Designing a minibinder against a fern thioredoxin

A tryptophan sits just ahead of the Cys-Gly-Pro-Cys motif in the target, thioredoxin from Ceratopteris richardii. The binder is a helical miniprotein of 85 residues. All structures and binding changes described here are computed predictions, unconfirmed by measurement.

Target sequence: MASRGLVKVNDAIFDGARDCPIVVDFYATWCGPCLLLSQELEQLMAEYGEKVKFLKVDRDEEYELATDLKIEGFPTSVFVSKDAEKNVIRTEGLFPSDVIRNIIENEL

Starting binder: PLSKSEVQDLRDRAQYILENVDLSKDDRIHVRSFYDLFEFLKVRPEITNREIREINRHQLDYVVNSKNPAVREFGRRLDATLRSN

In silico complex, binder last:
Amino acid sequence: MASRGLVKVNDAIFDGARDCPIVVDFYATWCGPCLLLSQELEQLMAEYGEKVKFLKVDRDEEYELATDLKIEGFPTSVFVSKDAEKNVIRTEGLFPSDVIRNIIENEL
Amino acid sequence: PLSKSEVQDLRDRAQYILENVDLSKDDRIHVRSFYDLFEFLKVRPEITNREIREINRHQLDYVVNSKNPAVREFGRRLDATLRSN
């Protein structure tokens, strides 16, 4: 059974009809820094509202997806631009909201 | 909260292990996770030792009990540092 509230990441990343940039948070339930990143992302979710879509993916519940995307460290963030010609950006590790905002503003 | 010197010391110790010790996949994930935490604490220095222990209790437990001696020593030093304040 797919995770509740989870949007298919492949569809979100590769479908052509995107209204806004997408930030995907790949996490594991035992991962303390994942909790800290989630807190930083909640600040950004409040700030951006509908302008950026924030998705969370439990690696264990979406194991095939995480494996296909080669998610090997936690947390891992994937940033997808509204512009289909821009590259997808990946980061591994825990970053404060200021760094993530900079990526959203300058790269997506 | 951890002092700036405590954060830097723990970060340097985690980095040394990541660069110089043969680690299982799980050991590497957990030590790297703490390295990332210490870098984050440089910009969020107000996080208390209690919060750090509670948020990371699973991973602290893992490193404190690791079968790898270098990881275990790191875990026990981290745990002791978090309890000294």

In the starting model, Phe40 on the binder's second helix lies against target Leu36, Glu40, Leu94, Phe95 and Pro96. Binder Val43 also meets that proline, and Arg44, in the following loop, forms a salt bridge with target Glu40. On the binder's third helix, Ile55 covers target Gly32, Leu35 and Leu36, while His58 and Gln59 rest against target Trp30. Each variant is made from, and compared with, the current lead, which is initially this design.

Does changing binder Gln59 to Asp make for a weaker binder? Yes, it is predicted to be weaker. Besides touching target Trp30, the glutamine hydrogen-bonds to the backbone of target Gly32. Aspartate is shorter and may not reach, though the variant has no reliable modelled position to confirm this.

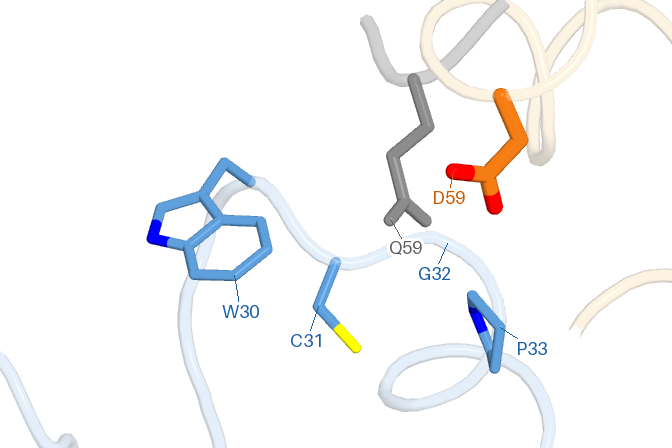
Binder Gln59 to Asp, with the old side chain gray, the new one orange, and target Trp30, Cys31, Gly32 and Pro33 blue. In every panel, a dashed line is a polar contact in that particular model; the description keeps to bonds found in a majority of the models.

Does binder Arg44 to His improve recognition of the target? No, predicted recognition worsens greatly, and the binder's placement becomes uncertain. Histidine is shorter than arginine and mostly uncharged, so it probably cannot maintain the salt bridge from this loop to target Glu40.

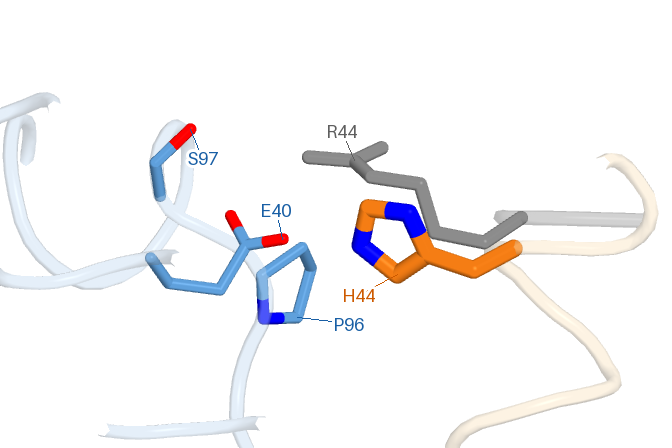
Binder Arg44 to His, near target Glu40, Pro96 and Ser97.

Is binding gained or reduced with Ile29 to His and Arg32 to Met, both on the binder's second helix? Reduced, by prediction. Ile29 only grazes target Trp30 and Glu72, as Arg32 does target Glu92. These faint contacts explain little, and the variant gives no dependable complex to inspect.

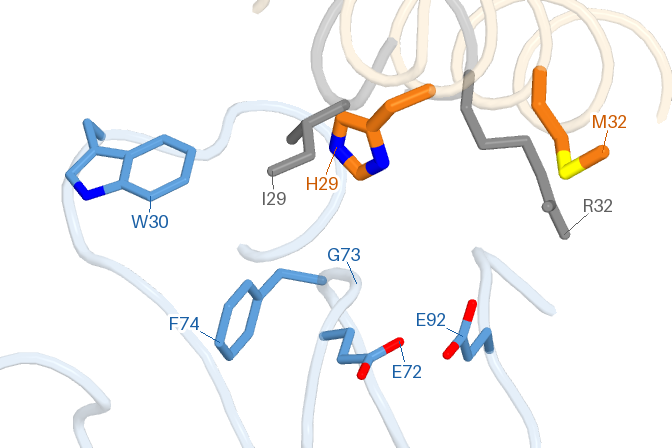
Binder Ile29 to His and Arg32 to Met, near target Trp30, Glu72 and Glu92.

Would Arg44 to Tyr with Gln59 to Asn strengthen the binder's grip? No, the computed grip is much weaker, with no clear docking arrangement. Tyrosine lacks the charge to pair with target Glu40, and asparagine may fall short of the target's Gly32 backbone. Either mutation, or both, could be responsible.

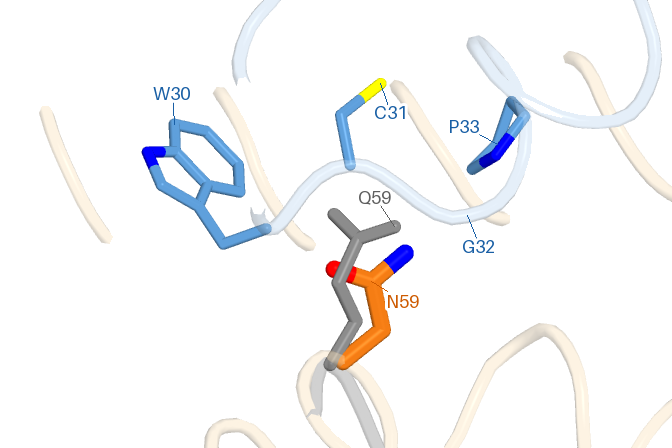
Binder Gln59 to Asn, overlaid on the earlier design's pose beside target Trp30 and Gly32.

Does the variant with binder Asp36 to Asn show enhanced affinity over the current lead? No, predicted affinity is comparable. On the second helix, aspartate skims target Gly93 and Leu94, whereas asparagine sits against target Glu92 and Gly93 and hydrogen-bonds to Glu92 and the Phe74 backbone. Binder Arg32 gains a salt bridge to target Glu92, but binder His58 leaves target Trp30. Added contacts need not add up to a gain, and the starting design remains the lead.

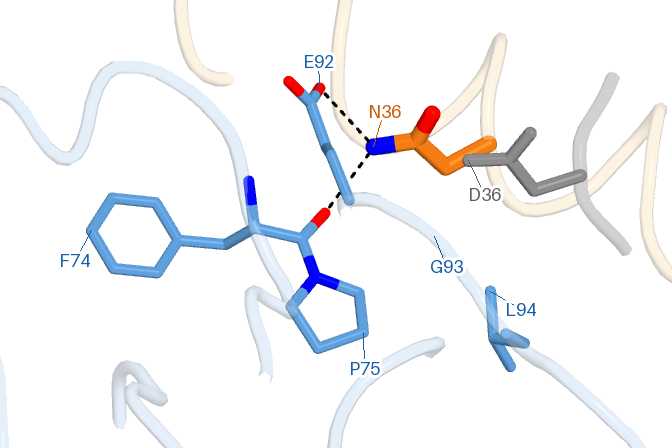
Binder Asp36 to Asn, near target Phe74, Glu92, Gly93 and Leu94.

Might His58 to Val make this a weaker binder? Not weaker; it is predicted to be stronger, in fact. Both side chains lean on target Trp30 from the third helix, and compact, nonpolar valine may suit the indole ring better. Elsewhere, binder Arg32 forms a salt bridge with target Glu92, and binder Asp36 settles against target Gly93. Val58 is carried forward.

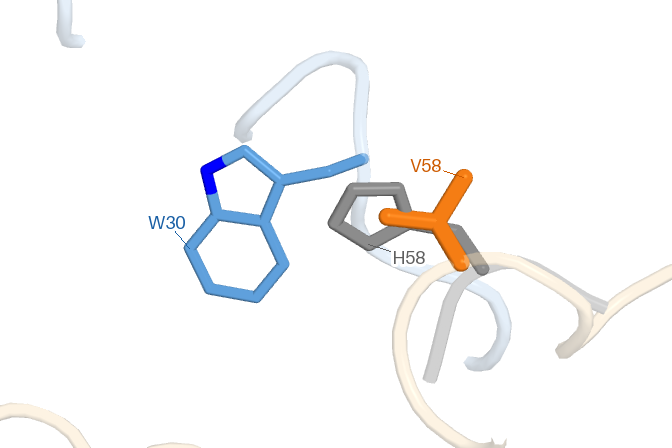
Binder His58 to Val, beside target Trp30.

Do binder Asp36 to Lys and Ile55 to Met improve recognition? No, modelled recognition is far poorer, and no trustworthy complex emerges. Lysine reverses the charge next to target Gly93, while methionine puts a longer, more flexible chain where isoleucine fits against target Gly32, Leu35 and Leu36. Their effects cannot be separated.

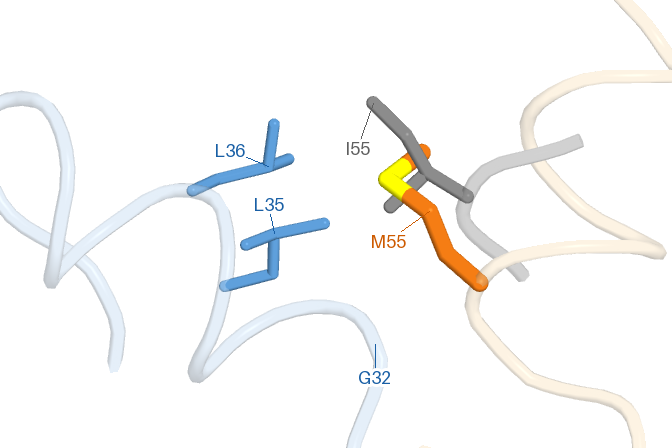
Binder Ile55 to Met, near target Gly32, Leu35 and Leu36.

Is binding gained or reduced with binder Ser33 to Arg? Predicted binding is sharply reduced. The small serine on the second helix lies at the edge of target Pro33 and Phe74. A long, positive side chain may be hard to accommodate there, although the variant cannot be placed with confidence.

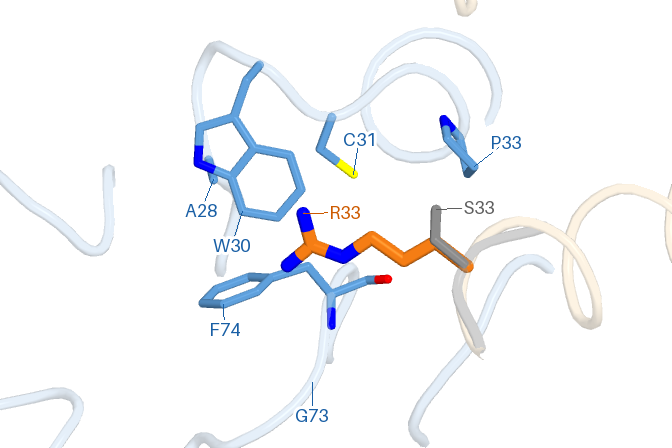
Binder Ser33 to Arg, overlaid on the earlier design's pose near target Trp30, Pro33 and Phe74.

Would Asn56 to Tyr strengthen the binder's grip? Yes, it strengthens predicted binding. From the third helix, asparagine hardly reaches target Gly32 and Pro33, but tyrosine lies against both and extends to target Leu36. Covering this nonpolar patch with a ring plausibly explains the gain. Binder Arg44 also adds a hydrogen bond to target Ser97, while binder Ile29 and His30 lose contact with target Trp30 and binder Arg32 loses its salt bridge. Tyr56 joins Val58 in the current lead.

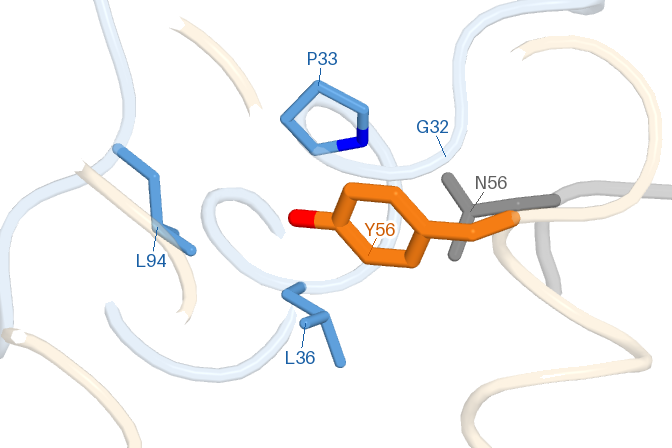
Binder Asn56 to Tyr, near target Gly32, Pro33 and Leu36.

Does binder Arg44 to Pro enhance affinity over the current lead? No, expected affinity is greatly diminished, and the docking is unresolved. Proline's side chain can supply neither the salt bridge to target Glu40 nor the hydrogen bond to target Ser97, and its rigid ring may also reshape the loop.

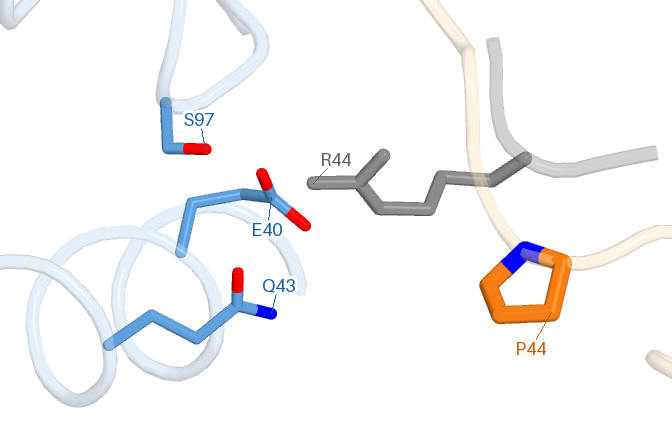
Binder Arg44 to Pro, overlaid on the earlier design's pose near target Glu40, Gln43 and Ser97.

Might Asp36 to Asn together with Gln59 to Lys weaken the binder? Yes, it is predicted to bind far more weakly, with no settled position. In the current lead, Gln59 lightly touches the target from Trp30 to Pro33. Asn36 alone made little difference earlier, so suspicion falls on the long, positive lysine, though that comparison used a different lead.

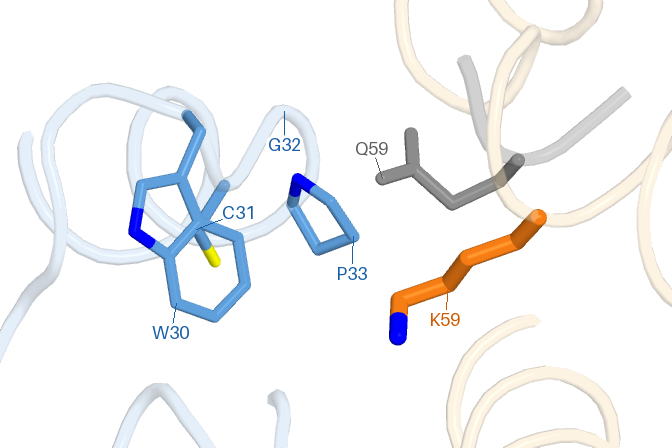
Binder Gln59 to Lys, near target Trp30, Cys31, Gly32 and Pro33.

Do binder Ser33 to Tyr and Tyr56 to Met confer better recognition? No, computed recognition worsens. Where serine just brushes target Pro33, Tyr33 presses against target Cys31, Pro33 and Phe74 and hydrogen-bonds to the Phe74 backbone. Met56 keeps target Gly32 and Pro33 but loses Leu36, which may outweigh those additions.

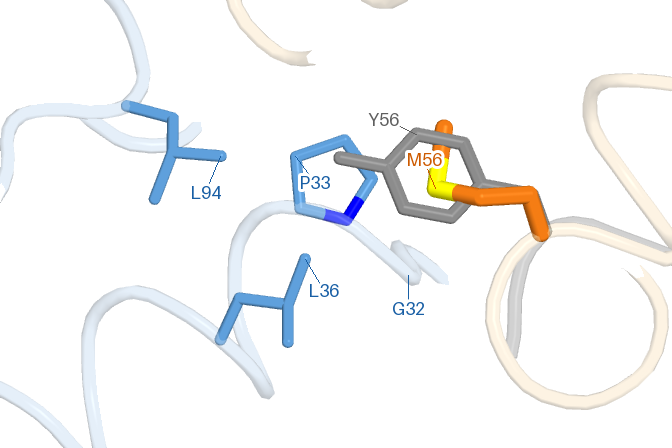
Binder Tyr56 to Met, near target Gly32, Pro33, Leu36 and Leu94.

Is binding gained or reduced with binder Leu37 to Phe and Phe40 to Ile? Greatly reduced, in a prediction that yields no convincing complex. Leu37 has only glancing contact with target Leu36 and Leu94, whereas Phe40 spans both and reaches target Glu40 and Pro96. Isoleucine may underfill that surface, or the new ring may crowd it.

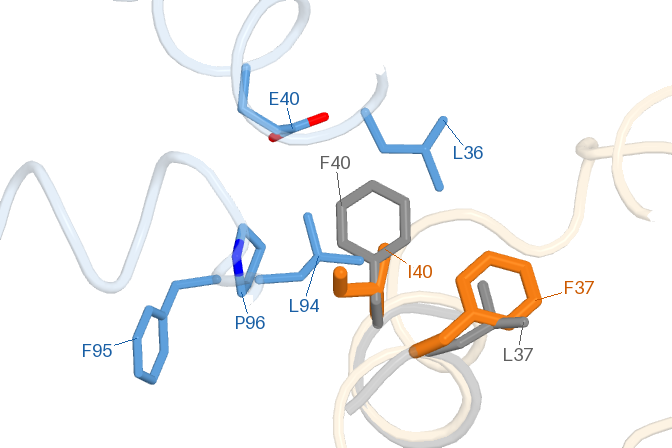
Binder Leu37 to Phe and Phe40 to Ile, overlaid on the earlier design's pose near target Leu36, Leu94 and Pro96.

Would Tyr56 to Met alone tighten the binder's grip? No, the modelled grip weakens greatly. Methionine again touches target Gly32 and Pro33 but misses Leu36, suggesting that a flexible chain cannot replace the broad ring. The loss is milder when binder Tyr33 accompanies it, so that tyrosine seems to compensate in part.

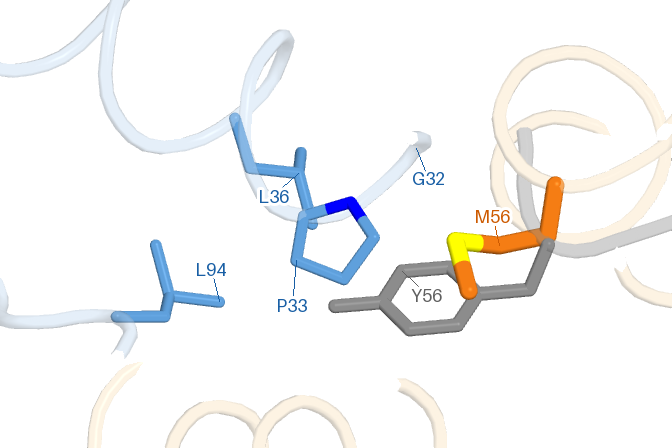
Binder Tyr56 to Met, beside target Gly32, Pro33 and Leu36.

Does the variant with binder Val43 to Tyr show enhanced affinity? No, computed affinity is comparable. Tyrosine keeps valine's contact with target Pro96 and extends to target Asp98, which also gains a salt bridge from binder Arg44. The end of the second helix apparently has room for bulk without rewarding it, and the current lead keeps Val43.

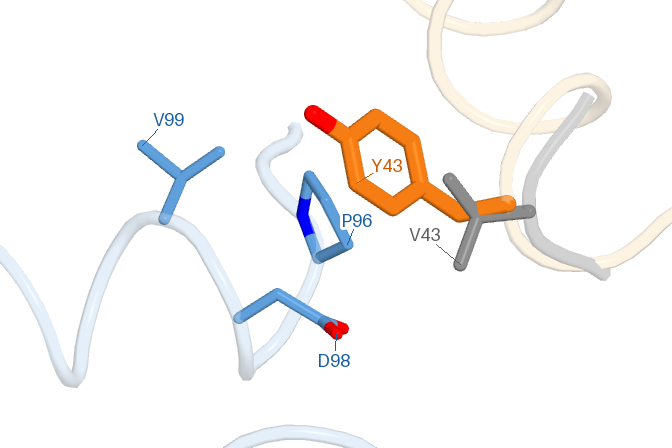
Binder Val43 to Tyr, near target Pro96, Asp98 and Val99.

Do Ser33 to Glu and Gln59 to Glu make this a weaker binder? No, the prediction is for a stronger one. Binder Glu33 rests against target Pro33, which serine scarcely reaches. Binder Glu59 hydrogen-bonds to the backbone of target Gly32, where glutamine's contact has become slight. Glutamate has glutamine's length, and its carboxylate is a good acceptor for a backbone NH, which may help here. Neither mutation is tested alone, and both are carried forward.

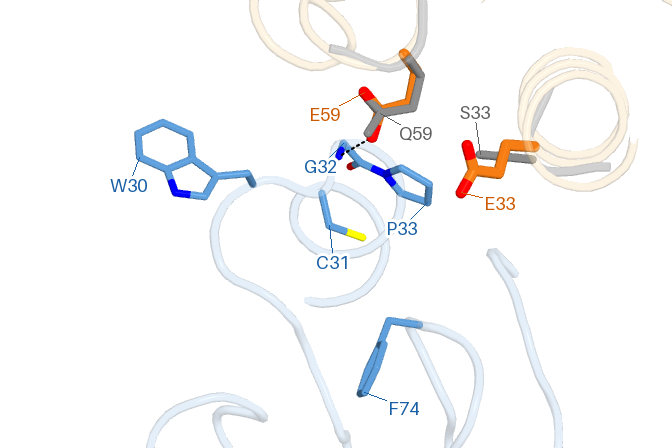
Binder Ser33 to Glu and Gln59 to Glu, near target Trp30, Gly32, Pro33 and Phe74.

Do binder Phe40 to Met and Ile55 to Asn improve recognition? No, predicted recognition worsens severely. Met40 retains the phenylalanine's contacts except for target Leu36, and polar Asn55 keeps target Leu35 while giving up Gly32 and Leu36. New hydrogen bonds from binder Arg44 to target Gln43 and binder Glu51 to target Gln39 apparently cannot repay the lost nonpolar packing.

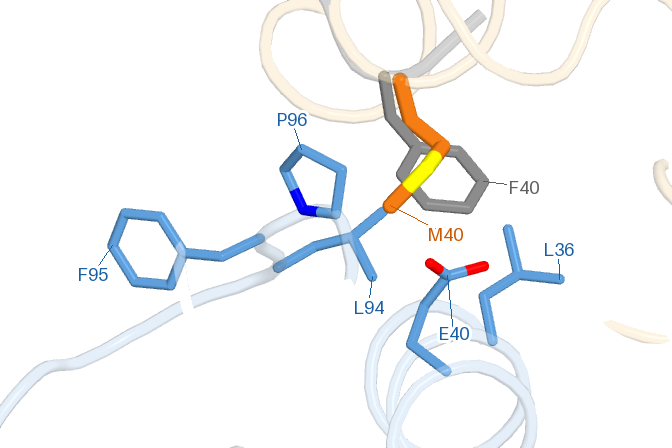
Binder Phe40 to Met, near target Leu36, Glu40, Leu94, Phe95 and Pro96.

The best design overall combines Ser33 to Glu, Asn56 to Tyr, His58 to Val and Gln59 to Glu. It is predicted to bind far better than the starting design, with a confidently modelled interface.

Final binder: PLSKSEVQDLRDRAQYILENVDLSKDDRIHVREFYDLFEFLKVRPEITNREIREIYRVELDYVVNSKNPAVREFGRRLDATLRSN

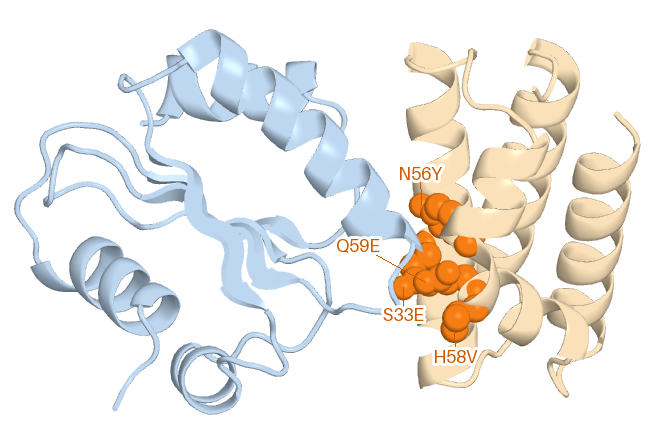
The whole final complex, with the target pale blue, the binder pale orange and the side chains that differ from the start as orange spheres.

The predictions favor a binder that covers this target's nonpolar surface at Gly32, Pro33, Leu35, Leu36 and Leu94 to Pro96. On the binder, that means aromatic rings at positions 40 and 56 and a branched, nonpolar isoleucine at 55, all reaching target Leu36. Valine is preferred to histidine at 58, while either valine or tyrosine serves at 43.

Around that core, they favor binder Arg44 for pairing with target Glu40 and Ser97, and the combination of binder Glu33 against target Pro33 with binder Glu59 at the target's Gly32 backbone. They argue against replacing binder Arg44, and against arginine at 33, methionine at 56 or aspartate at 59. With less certainty, because the mutations come in pairs, they also discourage asparagine or lysine at 59 and giving up binder Phe40 or Ile55.